# Side chains at the interface of a minibinder and an Rrf2 regulator

The target was an Rrf2 family transcriptional regulator.

Target sequence: MLSAKTEYACLALVRLAAEHASGQPVQGRRLAAEEGIPEGFLVQILQELKRLGLVVSTRGACGGYRLARDPDELSLGEVLDLVDGPPSGAGCVAKPSPLGEAVAEALIESASAERQRLRGVTLADVAAQATAPGGMYYI

Starting minibinder: PSAEDRFFSRAERIMRLLDRLRSEEFMEKASEAFSAAEDKDFEDEEMQKAIRDLLEELEEAAQ

Modelled complex:
Amino acid sequence: MLSAKTEYACLALVRLAAEHASGQPVQGRRLAAEEGIPEGFLVQILQELKRLGLVVSTRGACGGYRLARDPDELSLGEVLDLVDGPPSGAGCVAKPSPLGEAVAEALIESASAERQRLRGVTLADVAAQATAPGGMYYI
Amino acid sequence: PSAEDRFFSRAERIMRLLDRLRSEEFMEKASEAFSAAEDKDFEDEEMQKAIRDLLEELEEAAQ
């Protein structure tokens, strides 16, 4: 399950991907209002994304944020790798045992397969699916 | 660790605790603190203290 930070980061990036072709920066306040994200929380997320090289910012009255890379070349899996880190077995850590290790390995394998599928899904793909008639995803 | 590294490390921990606590009050506090920090130099001592104090408050609330 994604943290709120990771969910909002992905949402912000997909929104920036959807507007990338316009060439216009998107103001952080507009992102926050349109996606229902607390403004200060989003400001901090965008600073982290900028530090990771995923967004760039511009100053001034017409300033805002844009993706640093072409949305056709940036996958959701890569975003998750950078923001959330590599997939993990999550929570099977009380103490080592053969059964506990087997459960952890199975969970890691499942999470890894999911991440690998998401590495084939670009931000452009997600943005296009959200605006397509019917709203269907093609993963 | 640099002042920038310390800030982002604490900010990440704050955001994780906010996700666990699900408190509108703490979310508003954090939002205000992050907004106030936006235009500060990472070396700003008052800003660093404010972020550190917020993190401590959230850690106590999550116990």

All structures and binding effects described here were computed, and none were measured.

## The binder's first helix

The first candidate carried E12→F in the binder's first helix. The starting design had no reliable placement on the target, so E12 had no contacts to assign. The predicted verdict was impaired binding. The mutant could not be placed reliably either, leaving the decline unexplained.

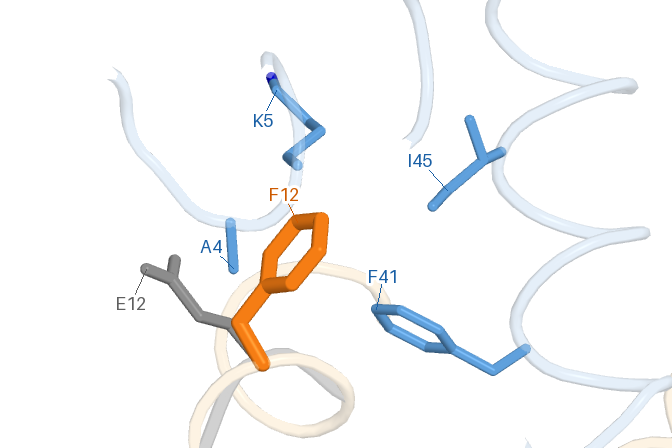
E12→F near target A4, K5, F41 and I45, with the old binder laid onto the new pose, the old side chain gray, the new one orange and target residues blue. Here and below, any dashes link polar atoms that lie close in one sampled model; the text goes by what most predictions agree on, which may be fewer bonds.

Next, F7→N and F8→G replaced two neighboring rings in the starting design, their contacts likewise unknown. With these mutations, the binder was predicted to hold the target less firmly, and its position stayed uncertain. Lost hydrophobic surface or glycine's tendency to loosen a helix could have been responsible.

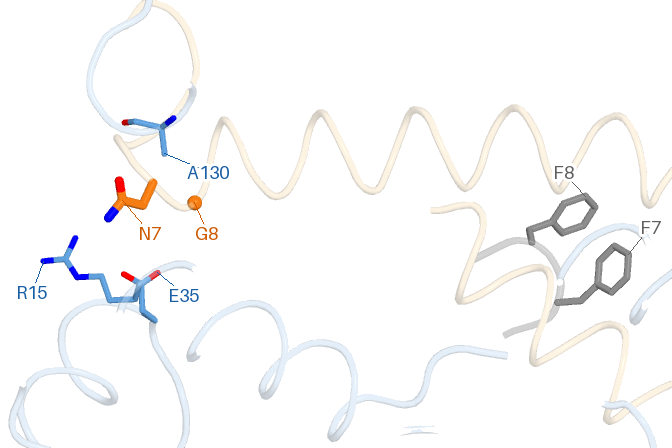
F7→N and F8→G with target R15, E35 and A130, the old binder laid onto the new pose.

E12→N returned to the starting design's glutamate, exchanging it for a shorter, neutral amide. This was expected to leave the binder binding more tightly, and it became the best design so far. The complex now had a well-defined arrangement, in which N12 hydrogen-bonded to target K5. Since phenylalanine had fared worse here, a compact polar group seemed to matter more than simply removing the charge.

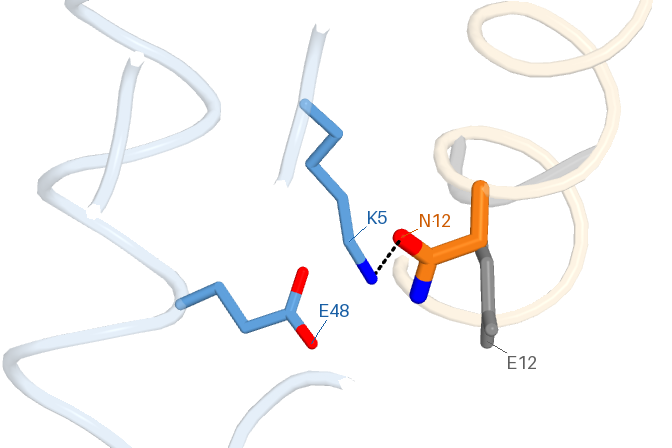
E12→N with target K5 and E48.

On that new background, L18→I altered a first-helix leucine that rested against target F41. Compared with the best design so far, predicted binding was about equivalent, and L18 stayed. Isoleucine only grazed F41, suggesting some tolerance for looser packing at this spot.

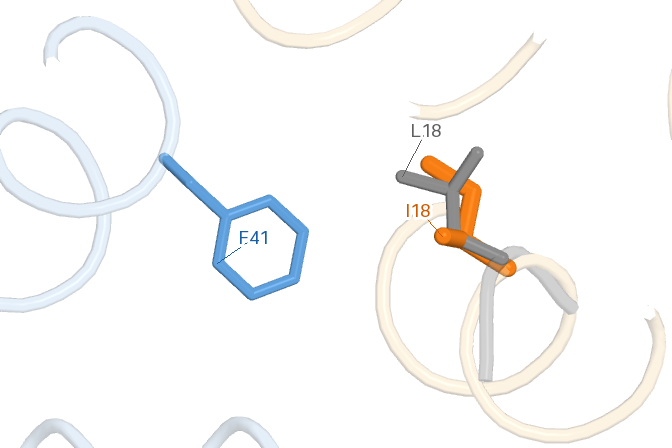
L18→I with target F41.

F7→L replaced the binder ring lying against target Q44 with a smaller, branched side chain. The computed result was a large impairment, with no dependable binding position. Leucine is also hydrophobic, so the ring's reach or flat face was probably what suited Q44.

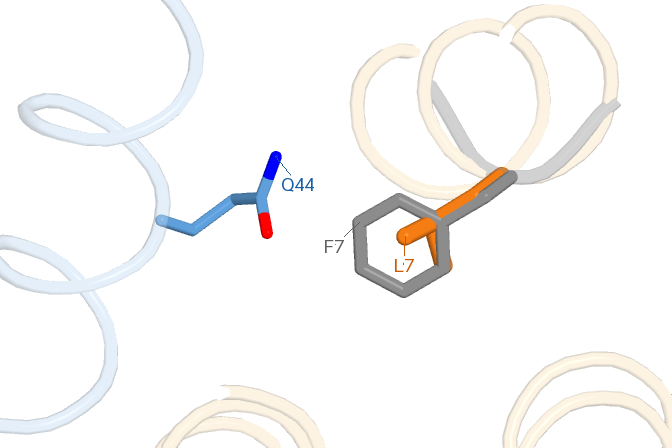
F7→L with target Q44, the variant laid onto the earlier design's pose.

F8→L made the same swap next door, where the binder's ring touched target Q47, E48 and R51. With leucine there, the modelled binder held the target far less firmly. Its placement became uncertain too. A broad ring can lie across the carbon stems of these long polar residues, which leucine may have been too small to cover.

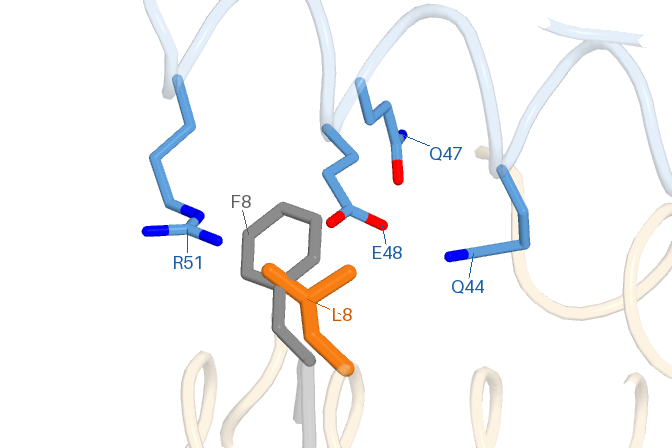
F8→L with target Q44, Q47, E48 and R51.

Farther along the helix, D19→M changed an aspartate that hydrogen-bonded to the backbone of target A4. The mutation was predicted to leave the binder binding far less tightly, and no trustworthy arrangement emerged. A carboxylate readily accepts a hydrogen bond from an exposed backbone NH near the start of a helix, a role that methionine probably could not fill.

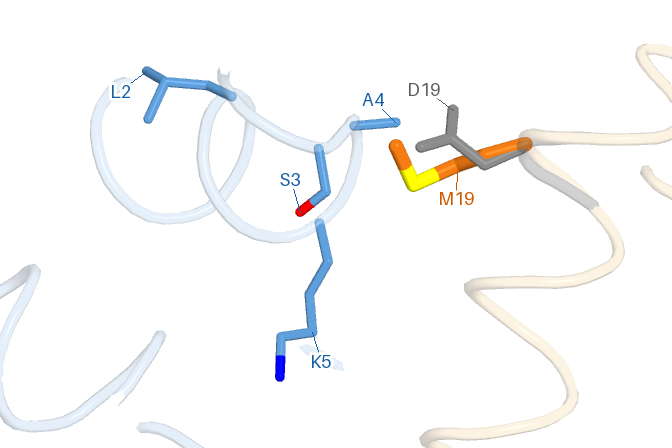
D19→M with target L2, S3, A4 and K5, the variant overlaid on the earlier pose.

## Both helices around target G40, F41 and Q44

Still building on the N12 design, the next candidate combined M15→F in the first helix with S35→L in the second. M15 had nestled against target K5, F41 and Q44, while S35 only brushed target G40. Against the best design so far, the pair came out stronger in the prediction, and both mutations were kept.

F15 retained methionine's partners and added target I45, while L35 leaned on target E39. Elsewhere, binder M27 lost its contact with target P38. The larger side chains plausibly filled the interface better, though this comparison could not divide the credit.

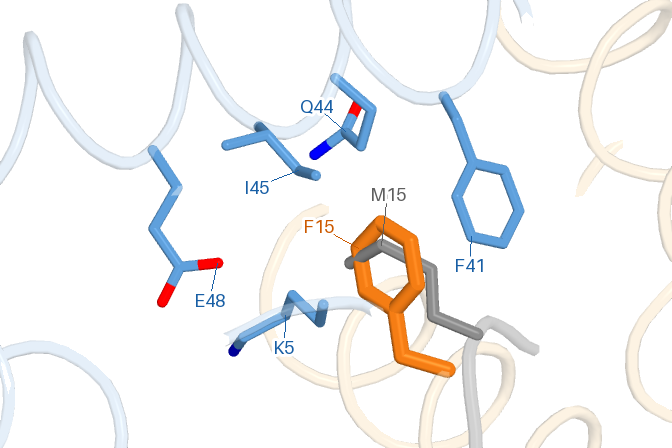
M15→F with target K5, F41, Q44, I45 and E48.

F15→L and F34→Y then changed that newly added ring and a second-helix ring that sat against target G40 and Q44. The verdict for predicted binding was severe impairment, and the binder no longer had a clear position. Leucine may have left a gap, or tyrosine's hydroxyl may have crowded the target helix. Either or both could have caused the loss.

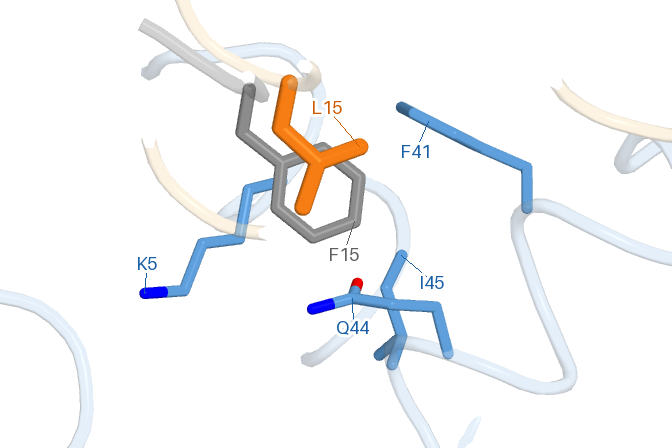
F15→L with target K5, F41, Q44 and I45.

F34→Q changed only the binder ring over target G40 and Q44. With glutamine, the binder was expected to hold the target much less firmly, and its contacts could not be assigned with confidence. Glycine leaves an open patch on a helix surface, which a flat, nonpolar ring likely covered better than a flexible amide.

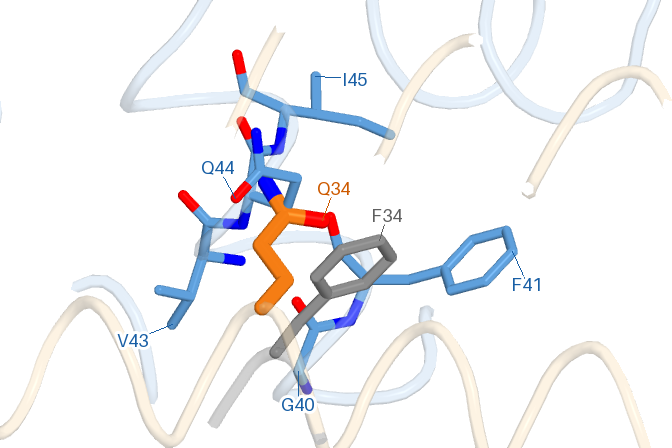
F34→Q with target G40, F41, V43, Q44 and I45, the variant overlaid on the earlier pose.

One turn back along the second helix, S31→K replaced a serine hydrogen-bonded to the backbone of target G40. In the prediction, this left the binder binding far less tightly, without a settled placement. Serine reaches a backbone only at close range, so there was probably too little room for a long, charged lysine.

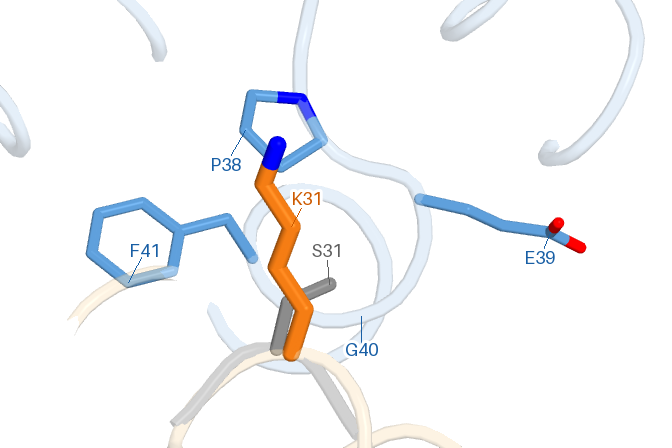
S31→K with target P38, E39, G40 and F41, the variant overlaid on the earlier pose.

F15→Y added a hydroxyl to the first-helix ring touching target K5, F41, Q44 and I45. Relative to the best design so far, computed binding was stronger, and Y15 was carried forward. Tyrosine gave up I45 but still lay against K5, F41 and Q44, and it formed a hydrogen bond to Q44. It appeared to suit this mixed surface by offering both a ring for packing and a polar tip for the amide.

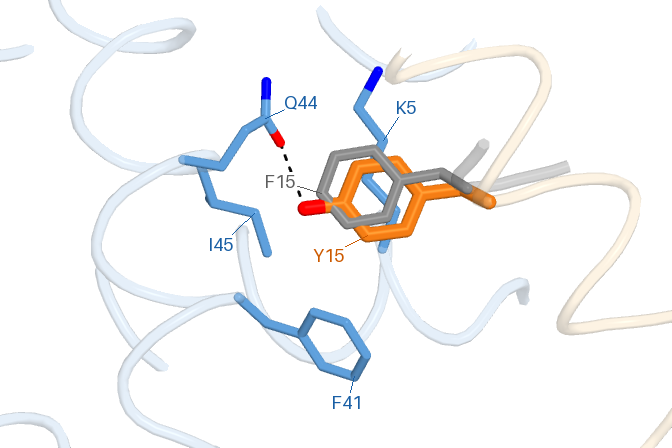
F15→Y with target K5, F41, Q44 and I45.

## The edges of the interface

D5→L and D19→T replaced aspartates toward opposite ends of the binder's first helix. D5 had formed a salt bridge with target R51, while D19 had touched target S3 and hydrogen-bonded to the A4 backbone. With both introduced, the predicted verdict was impairment.

L5 made no lasting contact with the target. T19 rested against target M1 and S3 but lacked the backbone bond. The new packing apparently did not repay the lost polar interactions, although the cost of each mutation remained unknown.

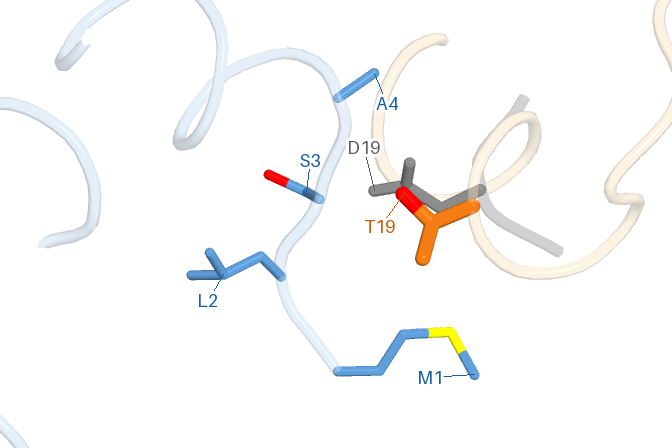
D19→T with target M1, L2, S3 and A4.

Another candidate paired D5→G with L35→E, changing the binder's partner for target R51 and the second-helix leucine that now lay against target E39 and G40. With this pair, the binder's modelled hold on the target was far weaker. G5 had no consistent target contact, and E35 brought its negative charge close to that of E39. Repulsion, the missing salt bridge and a more flexible first helix could all have contributed.

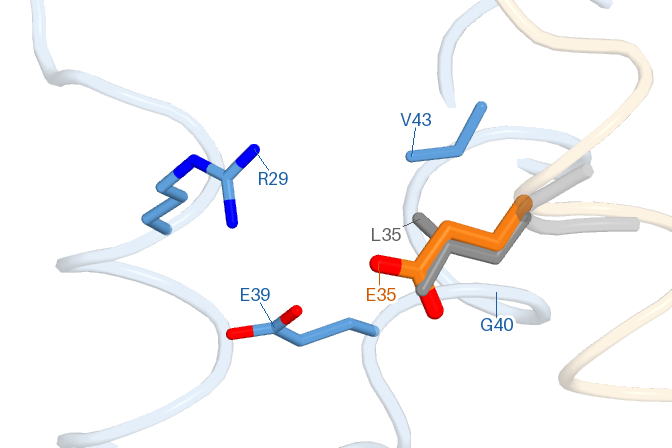
L35→E with target R29, E39, G40 and V43.

## The first helix beside target Q44

Y15→M restored the binder's original methionine in place of the ring that touched target K5, F41 and Q44 and hydrogen-bonded to Q44. This was expected to leave the binder binding less tightly, so Y15 stayed.

Methionine touched the same residues without the hydrogen bond. Binder N12 gained a hydrogen bond to target E48 and binder M27 regained target P38, but binder A30 and S31 lost contact with target F41. Together with the phenylalanine comparison, this suggested that tyrosine's hydroxyl was useful and that position 15 influenced how the second helix sat.

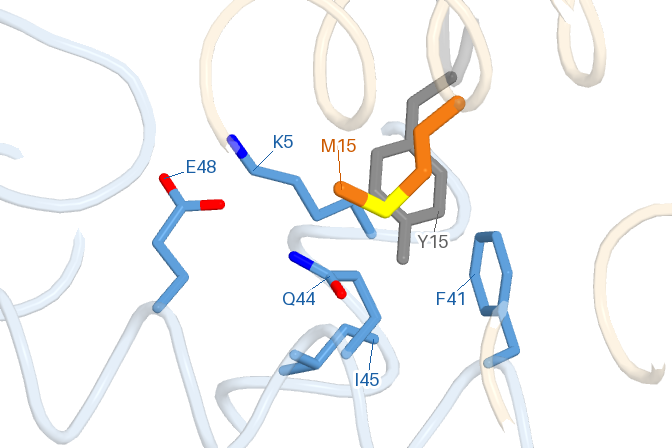
Y15→M with target K5, F41, Q44, I45 and E48.

F7→Y put a hydroxyl on another first-helix ring resting against target Q44. Versus the best design so far, predicted binding was stronger, and the mutation was kept. Y7 preserved the Q44 contact and added a hydrogen bond to target Q47. This fit the earlier leucine result: the position seemed to favor an aromatic ring, with room for a polar tip.

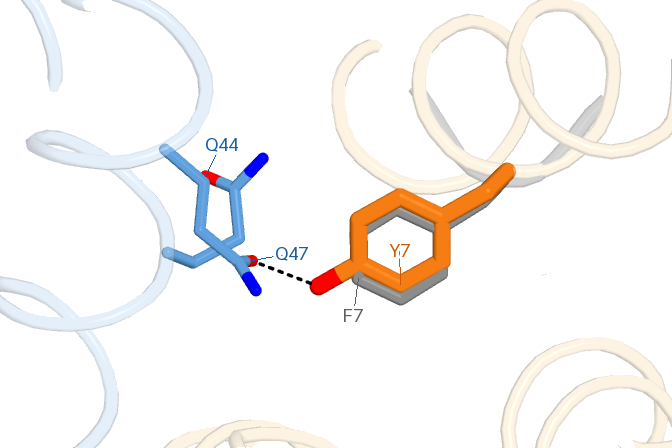
F7→Y with target Q44 and Q47.

## The whole interface

The best design overall carried F7→Y, E12→N, M15→Y and S35→L. Its predicted binding was far better than that of the starting design, and its interface was modelled with confidence.

Final minibinder: PSAEDRYFSRANRIYRLLDRLRSEEFMEKASEAFLAAEDKDFEDEEMQKAIRDLLEELEEAAQ

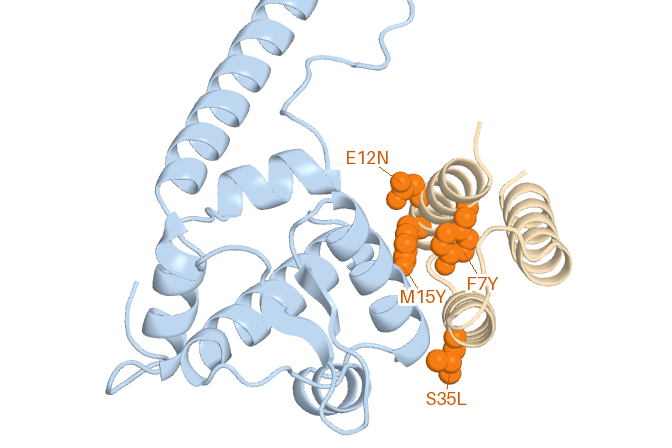
The final complex, with the target pale blue, the binder pale orange and the side chains that differ from the start shown as orange spheres.

The predictions favored a binder that covered the target helix from E39 to R51 with aromatic rings. Tyrosine did best at binder positions 7 and 15, where it combined packing with hydrogen bonds to target Q47 and Q44, respectively. Phenylalanine was preferred at position 8, across target Q47, E48 and R51, and at position 34, over target G40, F41 and Q44. Binder L18, M27 and A30 added nonpolar packing around target F41.

Around those rings, the favored designs had short polar side chains: binder N12 for target K5, D19 for the target's A4 backbone and S31 for its G40 backbone. Binder E4 and D5 formed salt bridges with target R51, and L35 covered target E39 and G40, though E4 was never varied and positions 5 and 35 changed only alongside other mutations.

The predictions argued against giving up the rings at binder positions 7, 8, 15 and 34, and against bulky replacements at 12, 19 and 31. More tentatively, they favored keeping an acidic residue at position 5 and avoiding one at position 35, beside target E39.